# Redesigning a nanobody against a fungal cullin neddylation protein

Our target was a Defective in cullin neddylation protein from Helotiales, an order of fungi; the sequence shown may be only one domain of it. The binder was a nanobody, a single antibody domain, and both chains are numbered sequentially along the sequences given here.

Target sequence: MPPNGQQRSMLNEFMQITGVSERNALKILKSAGWKLETACDSFFQGNGTPAQAKEKESLTRLFESYRTSNDDADMVGVDGTMKYFGDDLGINLEGVEFLIPCEIIQVPSIGEMTKDGFVEGWKNLGLDTLPKQKEYISKAKDSLSTDVDLFKRVYKHTFVCAREKGQKALSLELASVYWELLFNSPGRTWKTGSTDWIKLWLEFLGQNWKKSVNKDLWNQTYQFHAKTVEDESLSFWTEDSAWPSVIDEFVAWVKKNRGDSEEVGETMETD

Starting binder sequence: EVQLVESGGGLVQAGGSLRLSCVASGIDIKTDLMAWYRQPPGNERDWVATIFFHLTRYADSVKGRFTVSRDNAKNTLYLQMNSLEPEDTATYYCWDESRDIWGQGTLVTVSS

The two are predicted to dock like this:
């Protein structure tokens, strides 16, 4: 059915406001019941088609169902967040897989979620219902230890959401909690040959470090982990390597602990 | 008015069990990083266990024997201590790391 004169006028106005094609504008206007304000509201929510508008609407309703009267505007607090993750998604909250949806929806702080993060995160994956979300998370969980890109995204976002509110760094205690979670099964086990790196790393930090963990150290620890997987002997490390000083100290500490059987010369090339 | 109060300490024979409680008043601890520490007689405080939401971490010396948990409805932190050894003898403290608040401690004595 071609649009009538009033509908044609509205179509032209919508196209001029939004810049979308006539075909897409027709779809949006039809799904909005030929109400320009409704069509524009749908479009400016980052939704240019009826299907995308329906996904955003579905996700918005789902998000709002977890809000309580004490929640900040456009936020879900700890009670709603844990009900969503634990009860409705059925995620093992004691497992590393908890961090997967935290990355998807860009949780700003553990125990909270934002409307924008929730809606945009799931919409970008096309996962607008609980059953779809559960199925995706189940598959991602099975891949977490082997999918490098997934693990790296989860790892990087963990720093963002694990910080206490108002802090730019992790306390050593929080960093230790999440490093242990991420670098053991069912996360990505950080063990090579005869070396249990995650155990040594946390032991070294507990004995020799008292400072908080900034973003650079968090990210460089992942890079260091990747290098140790390639080369347990640490021959990739030199004084010219631009590691944070704590990682340099850790390398020295590891070589010293091995040094009951190793020559000092191998550890001294960093002059 | 804000305080953490430990209880459940006492004398127990080696191999026995105790459950410590830490009741929080004037604050809600459910979103906080909480920990148990212990101070053996004449020594410094040693870390025992940490809990943050559902995540736990333990000192190697207590792994497999001690369990930290939290009951949000009772605003209470627990430490279940099993297979106790004489070296577990200490004053046990709960700590809200997020707020930097310590309890008064509860004494645990493990006899051989």
């Amino acid at each position: 059915m071609p649009p009538n004169g009033q509908q044609r006028s509205m179509l032209n106005e919508f196209m001029q406001i939004t810049g979308v094609s006539e075909r897409n504008a027709l779809k949006i206007l039809k799904s909005a019941g030929w109400k320009l304000e409704t069509a524009c509201d749908s479009f400016f929510q980052g939704n240019g088609t009826p299907a995308q508008a329906k996904e955003k609407e579905s996700l918005t309703r789902l998000f709002e169902s977890y809000r309580t009267s004490n929640d900040d505007a456009d936020m879900v607090g700890v009670d709603g967040t844990m009900k969503y993750f634990g009860d409705d998604l059925g995620i093992n909250l004691e497992g590393v897989e908890f961090l997967i949806p935290c990355e998807i929806i860009q949780v700003p702080s553990i125990g909270e979620m934002t409307k924008d993060g929730f809606v945009e995160g799931w919409k970008n994956l096309g996962l607008d219902t609980l059953p779809k979300q559960k199925e995706y998370i189940s598959k991602a969980k099975d891949s977490l230890s082997t999918d490098v890109d997934l693990f790296k995204r989860v790892y990087k976002h963990t720093f963002v959401c694990a910080r206490e509110k108002g802090q730019k760094a992790l306390s050593l205690e929080l960093a230790s909690v999440y490093w242990e979670l991420l670098f053991n099964s069912p996360g990505r086990t950080w063990k090579t040959g005869s070396t249990d790196w995650i155990k040594l790393w946390l032991e070294f930090l507990g004995q020799n470090w008292k400072k908080s963990v900034n973003k650079d150290l968090w990210n460089q620890t992942y890079q260091f982990h990747a290098k140790t997987v390639e080369d347990e002997s640490l021959s990739f490390w030199t004084e010219d390597s631009a590691w944070p000083s704590v990682i340099d100290e850790f390398v020295a500490w590891v070589k010293k602990n091995r040094g009951d059987s190793e020559e000092v010369g191998e550890t001294m090339e960093t002059d | 008015e804000v305080q953490l109060v430990e209880s459940g300490g006492g004398l127990v024979q080696a191999g026995g069990s105790l459950r410590l409680s830490c009741v929080a008043s004037g604050i809600d601890i459910k979103t906080d990083l909480m920990a148990w520490y212990r101070q053996p007689p004449g020594n410094e405080r040693d870390w025992v266990a940490t809990i943050f939401f559902h995540l736990t971490r333990y000192a190697d010396s207590v792994k497999g024997r001690f369990t930290v948990s939290r009951d949000n409805a009772k605003n209470t932190l627990y430490l279940q201590m099993n297979s106790l050894e004489p070296e577990d003898t200490a004053t046990y403290y709960c700590w809200d790391e997020s707020r930097d608040i310590w309890g008064q401690g509860t004494l645990v004595t493990v006899s051989s």

Every structure and every binding outcome in this talk was computed, not measured, so experiments could disagree.

## The site and the starting interface

The target's surface combined helices and loops. Val78, Met82, Leu174, Val177 and Tyr178 offered greasy or aromatic contacts, as did Ile110 in a loop. Around them sat acidic residues: Asp79, Glu94, Glu164, Glu173 and Glu180.

The binder met this surface mostly through its second loop, CDR2. Its Phe52, Phe53, His54 and Leu55 packed against the target, while Arg57 formed a salt bridge with target Glu180. From CDR1, Lys30 paired with target Asp79 and Leu33 packed on Glu173 and Leu174. In CDR3, Ser98 hydrogen-bonded to target Glu164, and Glu97 lay near two target glutamates, Glu164 and Glu173, of its own charge.

At each step, mutations were made to the template, the best design so far. Before each outcome, try to guess it from the chemistry.

## p.Phe52Leu

The first step changed one CDR2 residue. In the template, binder Phe52 packed on target Ile110, Leu174 and Tyr178. Leucine is still greasy, but it is smaller and has no aromatic ring.

Relative to the template, p.Phe52Leu probably bound worse, so the template stayed as it was. The model could not place Leu52 reliably against the target. A likely reason is that leucine filled less of the space the ring had occupied.

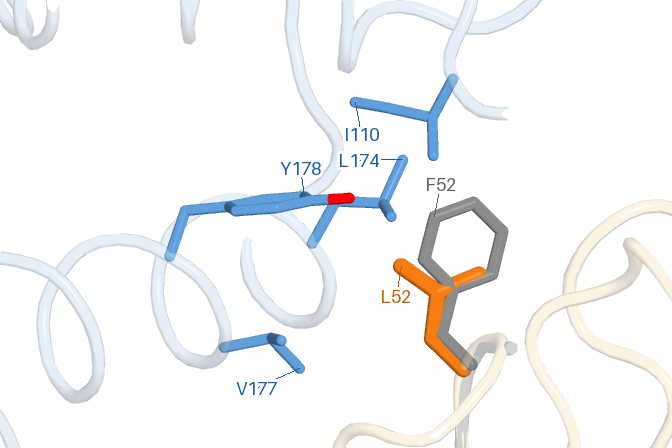
Close-up of p.Phe52Leu, with the old side chain in gray, the new one in orange and target residues Ile110, Leu174, Val177 and Tyr178 in blue. Here and below, any dashes link polar atoms that lie close in one sampled model; the text follows the consensus of the predictions, so the two can differ.

## p.Ser98Ala

The next mutation was in CDR3, where binder Ser98 hydrogen-bonded to target Glu164. Alanine cannot make that bond through its side chain.

CDR3 p.Ser98Ala in the binder: predicted to strengthen binding to the target by a large margin. It became the new template. Ala98 made only slight contact with Glu164, while neighboring Glu97 gained a hydrogen bond to target Ser171. That new bond may have helped offset the lost one, but the contacts alone do not explain so large a gain.

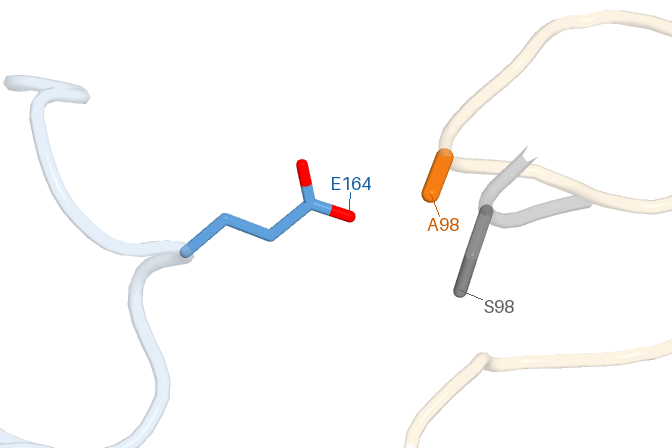
Close-up of p.Ser98Ala beside target Glu164.

## p.Lys30Arg and p.Phe52Val

This step paired a CDR1 mutation with another try at position 52. Binder Lys30 packed on target Val78 and formed a salt bridge with Asp79. Phe52 still packed on Ile110, Leu174 and Tyr178. Arginine keeps lysine's positive charge; valine is smaller even than leucine.

For the p.Lys30Arg and p.Phe52Val variant, predicted affinity for the target rose strongly relative to the template, and both mutations were carried forward. Arg30 kept both of lysine's contacts, as its matching charge would suggest. Val52 packed on Leu174 and Val177, and nearby Phe53 gained target Leu93 and Phe98 while losing Gly111. The two mutations were never separated, so the gain cannot be assigned to either.

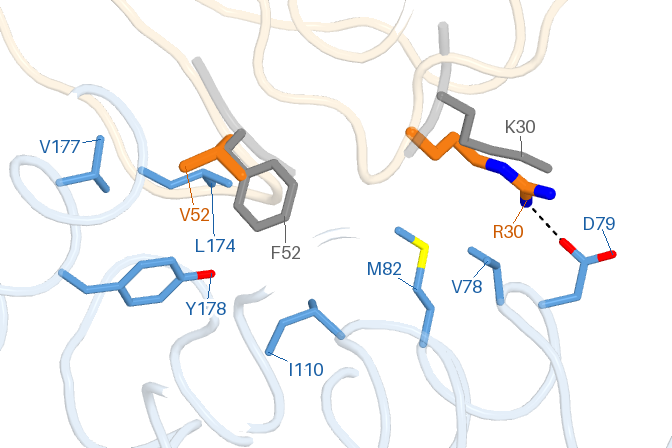
Close-up of p.Phe52Val and p.Lys30Arg, with target residues Val78, Asp79, Met82, Ile110, Leu174, Val177 and Tyr178.

## p.Phe53Val, p.Trp95Met and p.Glu97Gln

Three residues changed at once. Binder Phe53 packed on target Met82, Leu93, Phe98 and Ile110. Trp95, in CDR3, packed on Glu173. Glu97 hydrogen-bonded to Ser171 but sat near the like-charged Glu164 and Glu173. The glutamine removed that charge; the other two mutations removed aromatic rings.

In the p.Phe53Val, p.Trp95Met and p.Glu97Gln variant, the binder's predicted hold on the target was much weaker, and the template was kept. None of the three new side chains could be placed with confidence. Losing two large aromatic groups may have contributed, though the step does not show which mutation mattered most.

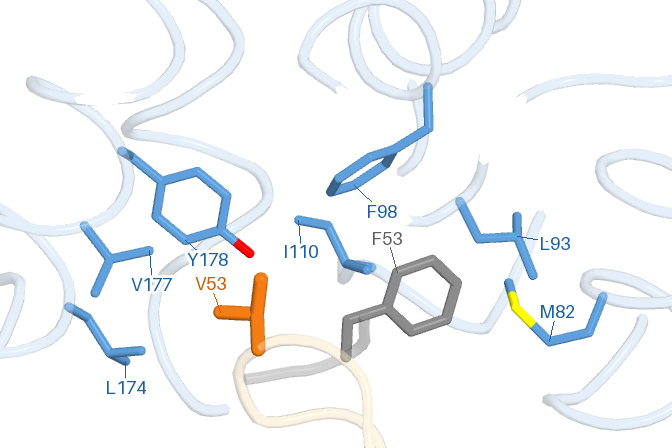
Close-up of p.Phe53Val, with target residues Met82, Leu93, Phe98, Ile110, Leu174, Val177 and Tyr178.

## p.Thr56Val and p.Arg57Lys

Attention moved to the end of CDR2. Binder Thr56 only grazed target Glu180. Its neighbor Arg57 packed on Ser176, Val177 and Glu180, and formed a salt bridge with Glu180. Lysine would preserve the positive charge.

Relative to the template, the p.Thr56Val and p.Arg57Lys pair probably bound much worse, and it was set aside. Lys57 did keep the salt bridge, but it lost Ser176. Val56 had no lasting contact, and Val52 gained Tyr178. Charge at position 57 may not be enough by itself, although the valine at 56 could also have contributed.

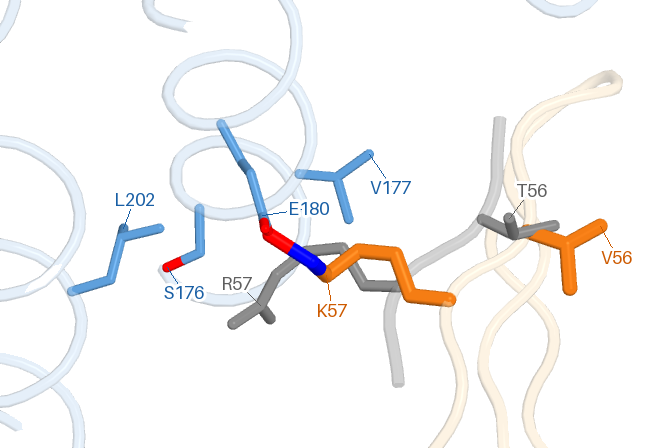
Close-up of p.Arg57Lys and p.Thr56Val, with target residues Ser176, Val177, Glu180 and Leu202.

## p.Phe53Asn, p.Thr56Ser and p.Arg57Gly

Here Phe53, packed among Met82, Leu93, Phe98 and Ile110 of the target, became a polar asparagine. Thr56, with its faint contact to Glu180, became serine. Arg57, the salt-bridge partner of Glu180, became glycine, which has no side chain to reach with.

CDR2 p.Phe53Asn, p.Thr56Ser and p.Arg57Gly in the binder: predicted to weaken binding to the target severely. The template did not change. The model found no dependable position for any of the three new residues. The combined loss of an aromatic group and a positive charge is a reasonable explanation.

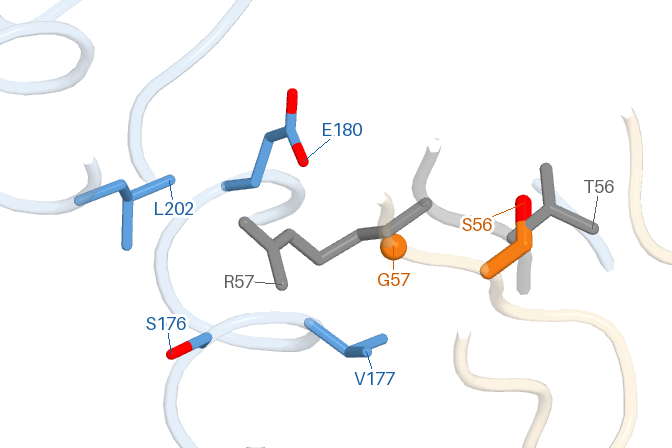
Close-up of p.Arg57Gly and p.Thr56Ser, with target residues Ser176, Val177, Glu180 and Leu202.

## p.Val52Thr, p.Thr56Ile and p.Arg57Val

Binder Val52 packed on target Leu174 and Val177, Thr56 brushed Glu180, and Arg57 held its salt bridge to Glu180 while packing on Ser176 and Val177. The mutations made position 52 more polar and positions 56 and 57 greasier.

For the p.Val52Thr, p.Thr56Ile and p.Arg57Val variant, predicted affinity for the target fell far below the template's, so none was kept. The binder shifted on the surface. Thr52 scarcely met Leu174, Ile56 only skimmed Glu94, and Val57 kept just Val177. Phe53 gained Thr81 and Gly111, and His54 gained a hydrogen bond to the backbone of Leu93, yet contacts from Leu33, Phe53 and His54 were also lost. Valine cannot pair with Glu180, which probably hurt.

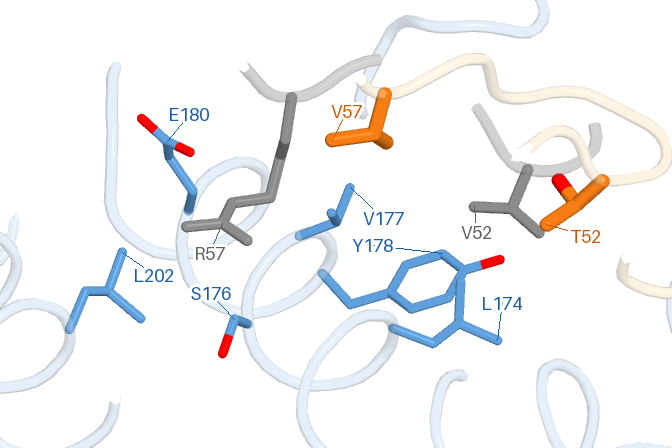
Close-up of p.Arg57Val and p.Val52Thr, with target residues Leu174, Ser176, Val177, Tyr178, Glu180 and Leu202.

## p.Arg30Leu, p.Val52His and p.His54Phe

This step gave up one charge and rearranged CDR2. Binder Arg30 packed on target Val78 and paired with Asp79. Val52 packed on Leu174 and Val177, and His54 on Leu93 and Glu94.

In the p.Arg30Leu, p.Val52His and p.His54Phe variant, the binder's hold on the target was predicted to be stronger, and all three mutations entered the template. Leu30 kept Val78 but gave up the salt bridge. His52 packed on Leu174 and Tyr178 and hydrogen-bonded to Tyr178. Phe54 retained both of histidine's contacts, while Phe53 traded Leu93 and Phe98 for Gly111. The new hydrogen bond may have helped make up for the lost salt bridge, but the three effects remain entangled.

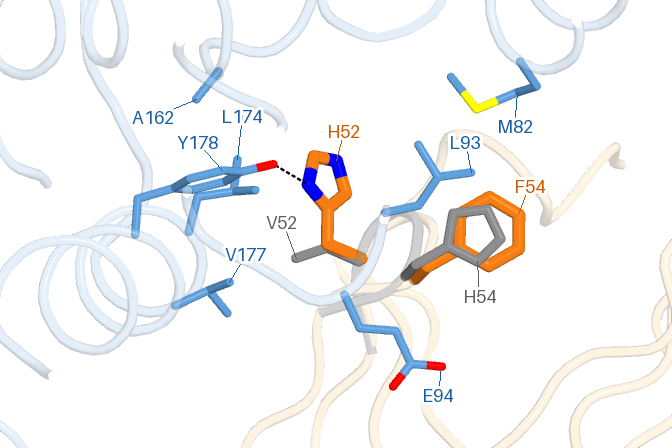
Close-up of p.Val52His and p.His54Phe, with target residues Met82, Leu93, Glu94, Ala162, Leu174, Val177 and Tyr178.

## p.Phe54Ser, p.Leu55Ile and p.Arg57Asn

Binder Phe54 now packed on target Leu93 and Glu94. Leu55 packed on Glu94, Val177, Tyr178 and Leu181, and Arg57 still paired with Glu180. Serine was much smaller, isoleucine only reshaped the greasy group, and asparagine had no charge.

Relative to the template, this triple mutant probably bound much worse, and the template stood. Ser54 still met Leu93 and Glu94. Ile55 exchanged Tyr178 for Phe98. Asn57 made a hydrogen bond to Glu180 but lost Ser176 and Val177. Replacing a salt bridge with an uncharged hydrogen bond is one plausible weakness.

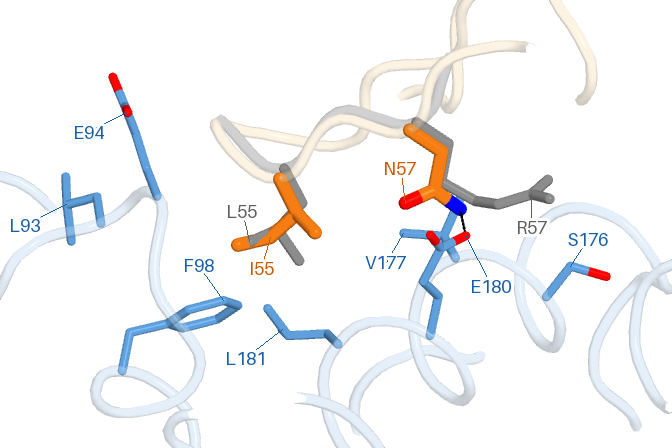
Close-up of p.Leu55Ile and p.Arg57Asn, with target residues Leu93, Glu94, Phe98, Ser176, Val177, Glu180 and Leu181.

## p.Phe53Asp, p.Leu55Val and p.Thr56Val

Binder Phe53 packed on target Met82, Ile110 and Gly111; Leu55 covered Glu94, Val177, Tyr178 and Leu181; Thr56 barely reached Glu180. The mutations put a negative charge at 53 and valines at 55 and 56.

CDR2 p.Phe53Asp, p.Leu55Val and p.Thr56Val in the binder: predicted to weaken binding to the target greatly. The template was retained. Asp53 touched only Ile110, Val55 lost Glu94 and Tyr178 while gaining Phe98, and Val56 found no stable partner. A charged group is poorly suited to the greasy surface around Met82 and Ile110, which may explain part of the loss.

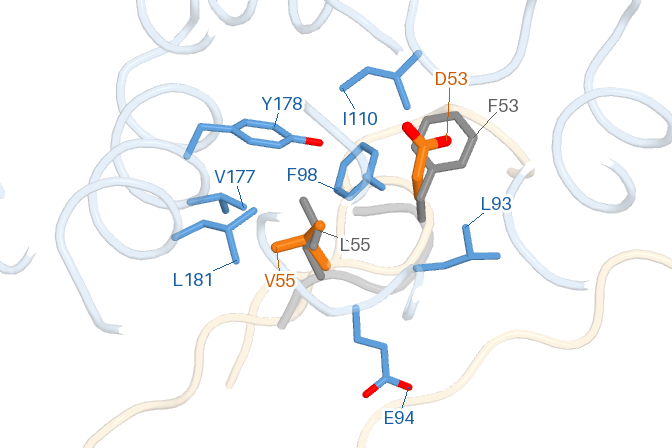
Close-up of p.Leu55Val and p.Phe53Asp, with target residues Leu93, Glu94, Phe98, Ile110, Val177, Tyr178 and Leu181.

## p.Leu33Tyr, p.Phe53Leu and p.Ala98Pro

One residue changed in each binding loop. Binder Leu33 packed on target Glu173 and Leu174, Phe53 on Met82, Ile110 and Gly111, and Ala98 lightly met Glu164.

For the p.Leu33Tyr, p.Phe53Leu and p.Ala98Pro variant, predicted affinity for the target dropped far below the template's, and the template remained. Yet Tyr33 added Val177, Pro98 packed on Glu164, and Thr31 gained Val78. Leu53, by contrast, kept only Ile110. The smaller, non-aromatic side chain at 53 may have cost more than the other contacts returned.

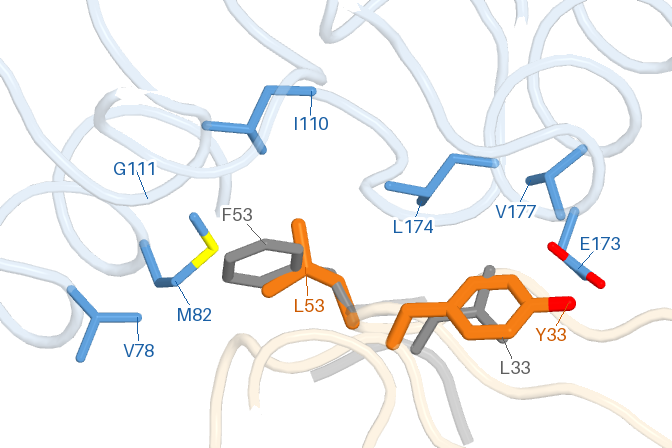
Close-up of p.Leu33Tyr and p.Phe53Leu, with target residues Val78, Met82, Ile110, Gly111, Glu173, Leu174 and Val177.

## p.Leu55Tyr and p.Trp95Tyr

Binder Leu55 packed on target Glu94, Val177, Tyr178 and Leu181, and Trp95 packed on Glu173. Both positions became tyrosine.

In the p.Leu55Tyr and p.Trp95Tyr variant, the binder's predicted hold on the target was weaker, and neither mutation was adopted. Tyr55 gained a hydrogen bond to the backbone of Leu93 and a contact with Phe98, but lost Val177. Tyr95 made no lasting contact. Tyrosine is smaller than tryptophan, which may be why Glu173 was lost.

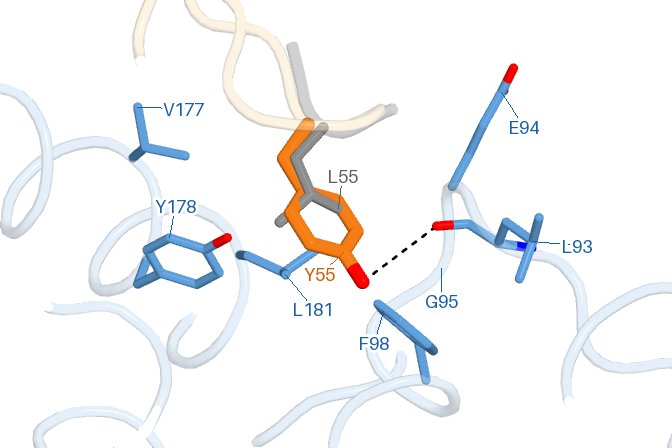
Close-up of p.Leu55Tyr, with target residues Leu93, Glu94, Gly95, Phe98, Val177, Tyr178 and Leu181.

## p.Arg57Phe and p.Trp95Tyr

The same Trp95 mutation returned, now with Arg57, which packed on target Ser176, Val177 and Glu180 and held the salt bridge to Glu180.

Relative to the template, the p.Arg57Phe and p.Trp95Tyr pair probably bound much worse, so the template survived. Phe57 still packed on Val177 and Glu180, but an uncharged ring could not replace the salt bridge. Tyr95 again lacked a steady contact. Leu55 swapped Val177 for Gly95, and binder Asp32 and Glu97 no longer sat close to like-charged Glu164. That relief evidently did not rescue the prediction.

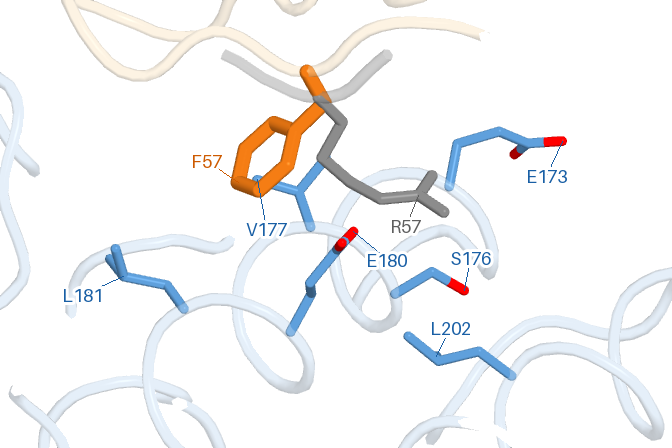
Close-up of p.Arg57Phe, with target residues Glu173, Ser176, Val177, Glu180, Leu181 and Leu202.

## p.Thr56Asp and p.Glu97Tyr

Binder Thr56 lightly touched target Glu180. Glu97 hydrogen-bonded to Ser171 while lying near like-charged Glu164. One mutation added a negative charge; the other removed one.

CDR2 p.Thr56Asp with CDR3 p.Glu97Tyr in the binder: predicted to weaken binding to the target by a wide margin. The template was left unchanged. Asp56 still grazed Glu180, now with the same charge. Tyr97 packed on Glu173 but lost the Ser171 bond, and Trp95 lost its own contact with Glu173. The added negative charge and the missing hydrogen bond are both plausible causes.

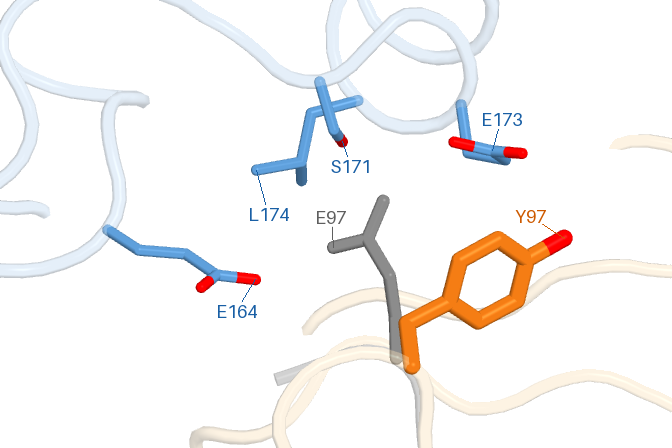
Close-up of p.Glu97Tyr, with target residues Glu164, Ser171, Glu173 and Leu174.

## The final design

The best design overall was therefore the template formed at the p.Arg30Leu, p.Val52His and p.His54Phe step, which also carried p.Ser98Ala. It was predicted to bind far better than the starting nanobody.

Final binder sequence: EVQLVESGGGLVQAGGSLRLSCVASGIDILTDLMAWYRQPPGNERDWVATIHFFLTRYADSVKGRFTVSRDNAKNTLYLQMNSLEPEDTATYYCWDEARDIWGQGTLVTVSS

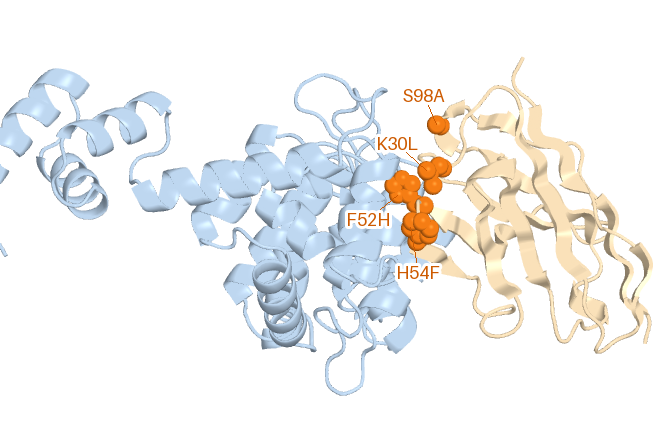
The whole final complex, with the target in pale blue, the binder in pale orange and the side chains that differ from the start as orange spheres.

## What this target wants from a binder

The predictions favored a greasy, aromatic CDR2 anchored by one positive charge. Phe53 suited the surface around Met82 and Ile110: valine, asparagine, aspartate and leucine all appeared in weaker variants. Arg57 suited Glu180, and lysine, glycine, valine, asparagine and phenylalanine all appeared in weaker ones. Every one of those variants carried other mutations, so these are consistent patterns, not isolated proofs.

Leu55 was also best left alone, since isoleucine, valine and tyrosine came with losses. Position 52 was more adaptable: valine and then histidine arrived in improved combinations, while leucine, tested alone in the original design, was predicted to be worse. Phenylalanine at 54 and leucine at 30 belonged to the best design, which suggests that a salt bridge to Asp79 was not essential.

In CDR3, the predictions favored keeping Trp95 against Glu173 and Glu97 bonded to Ser171, despite the acidic surroundings. Alanine at 98 had the clearest support, because it was tested alone. Thr56 touched little, yet every variant that changed it was weaker, always alongside other mutations. The modelled advice is to keep the aromatic ring at 53 and the arginine at 57, avoid adding negative charge near Glu180, and test the remaining positions one at a time.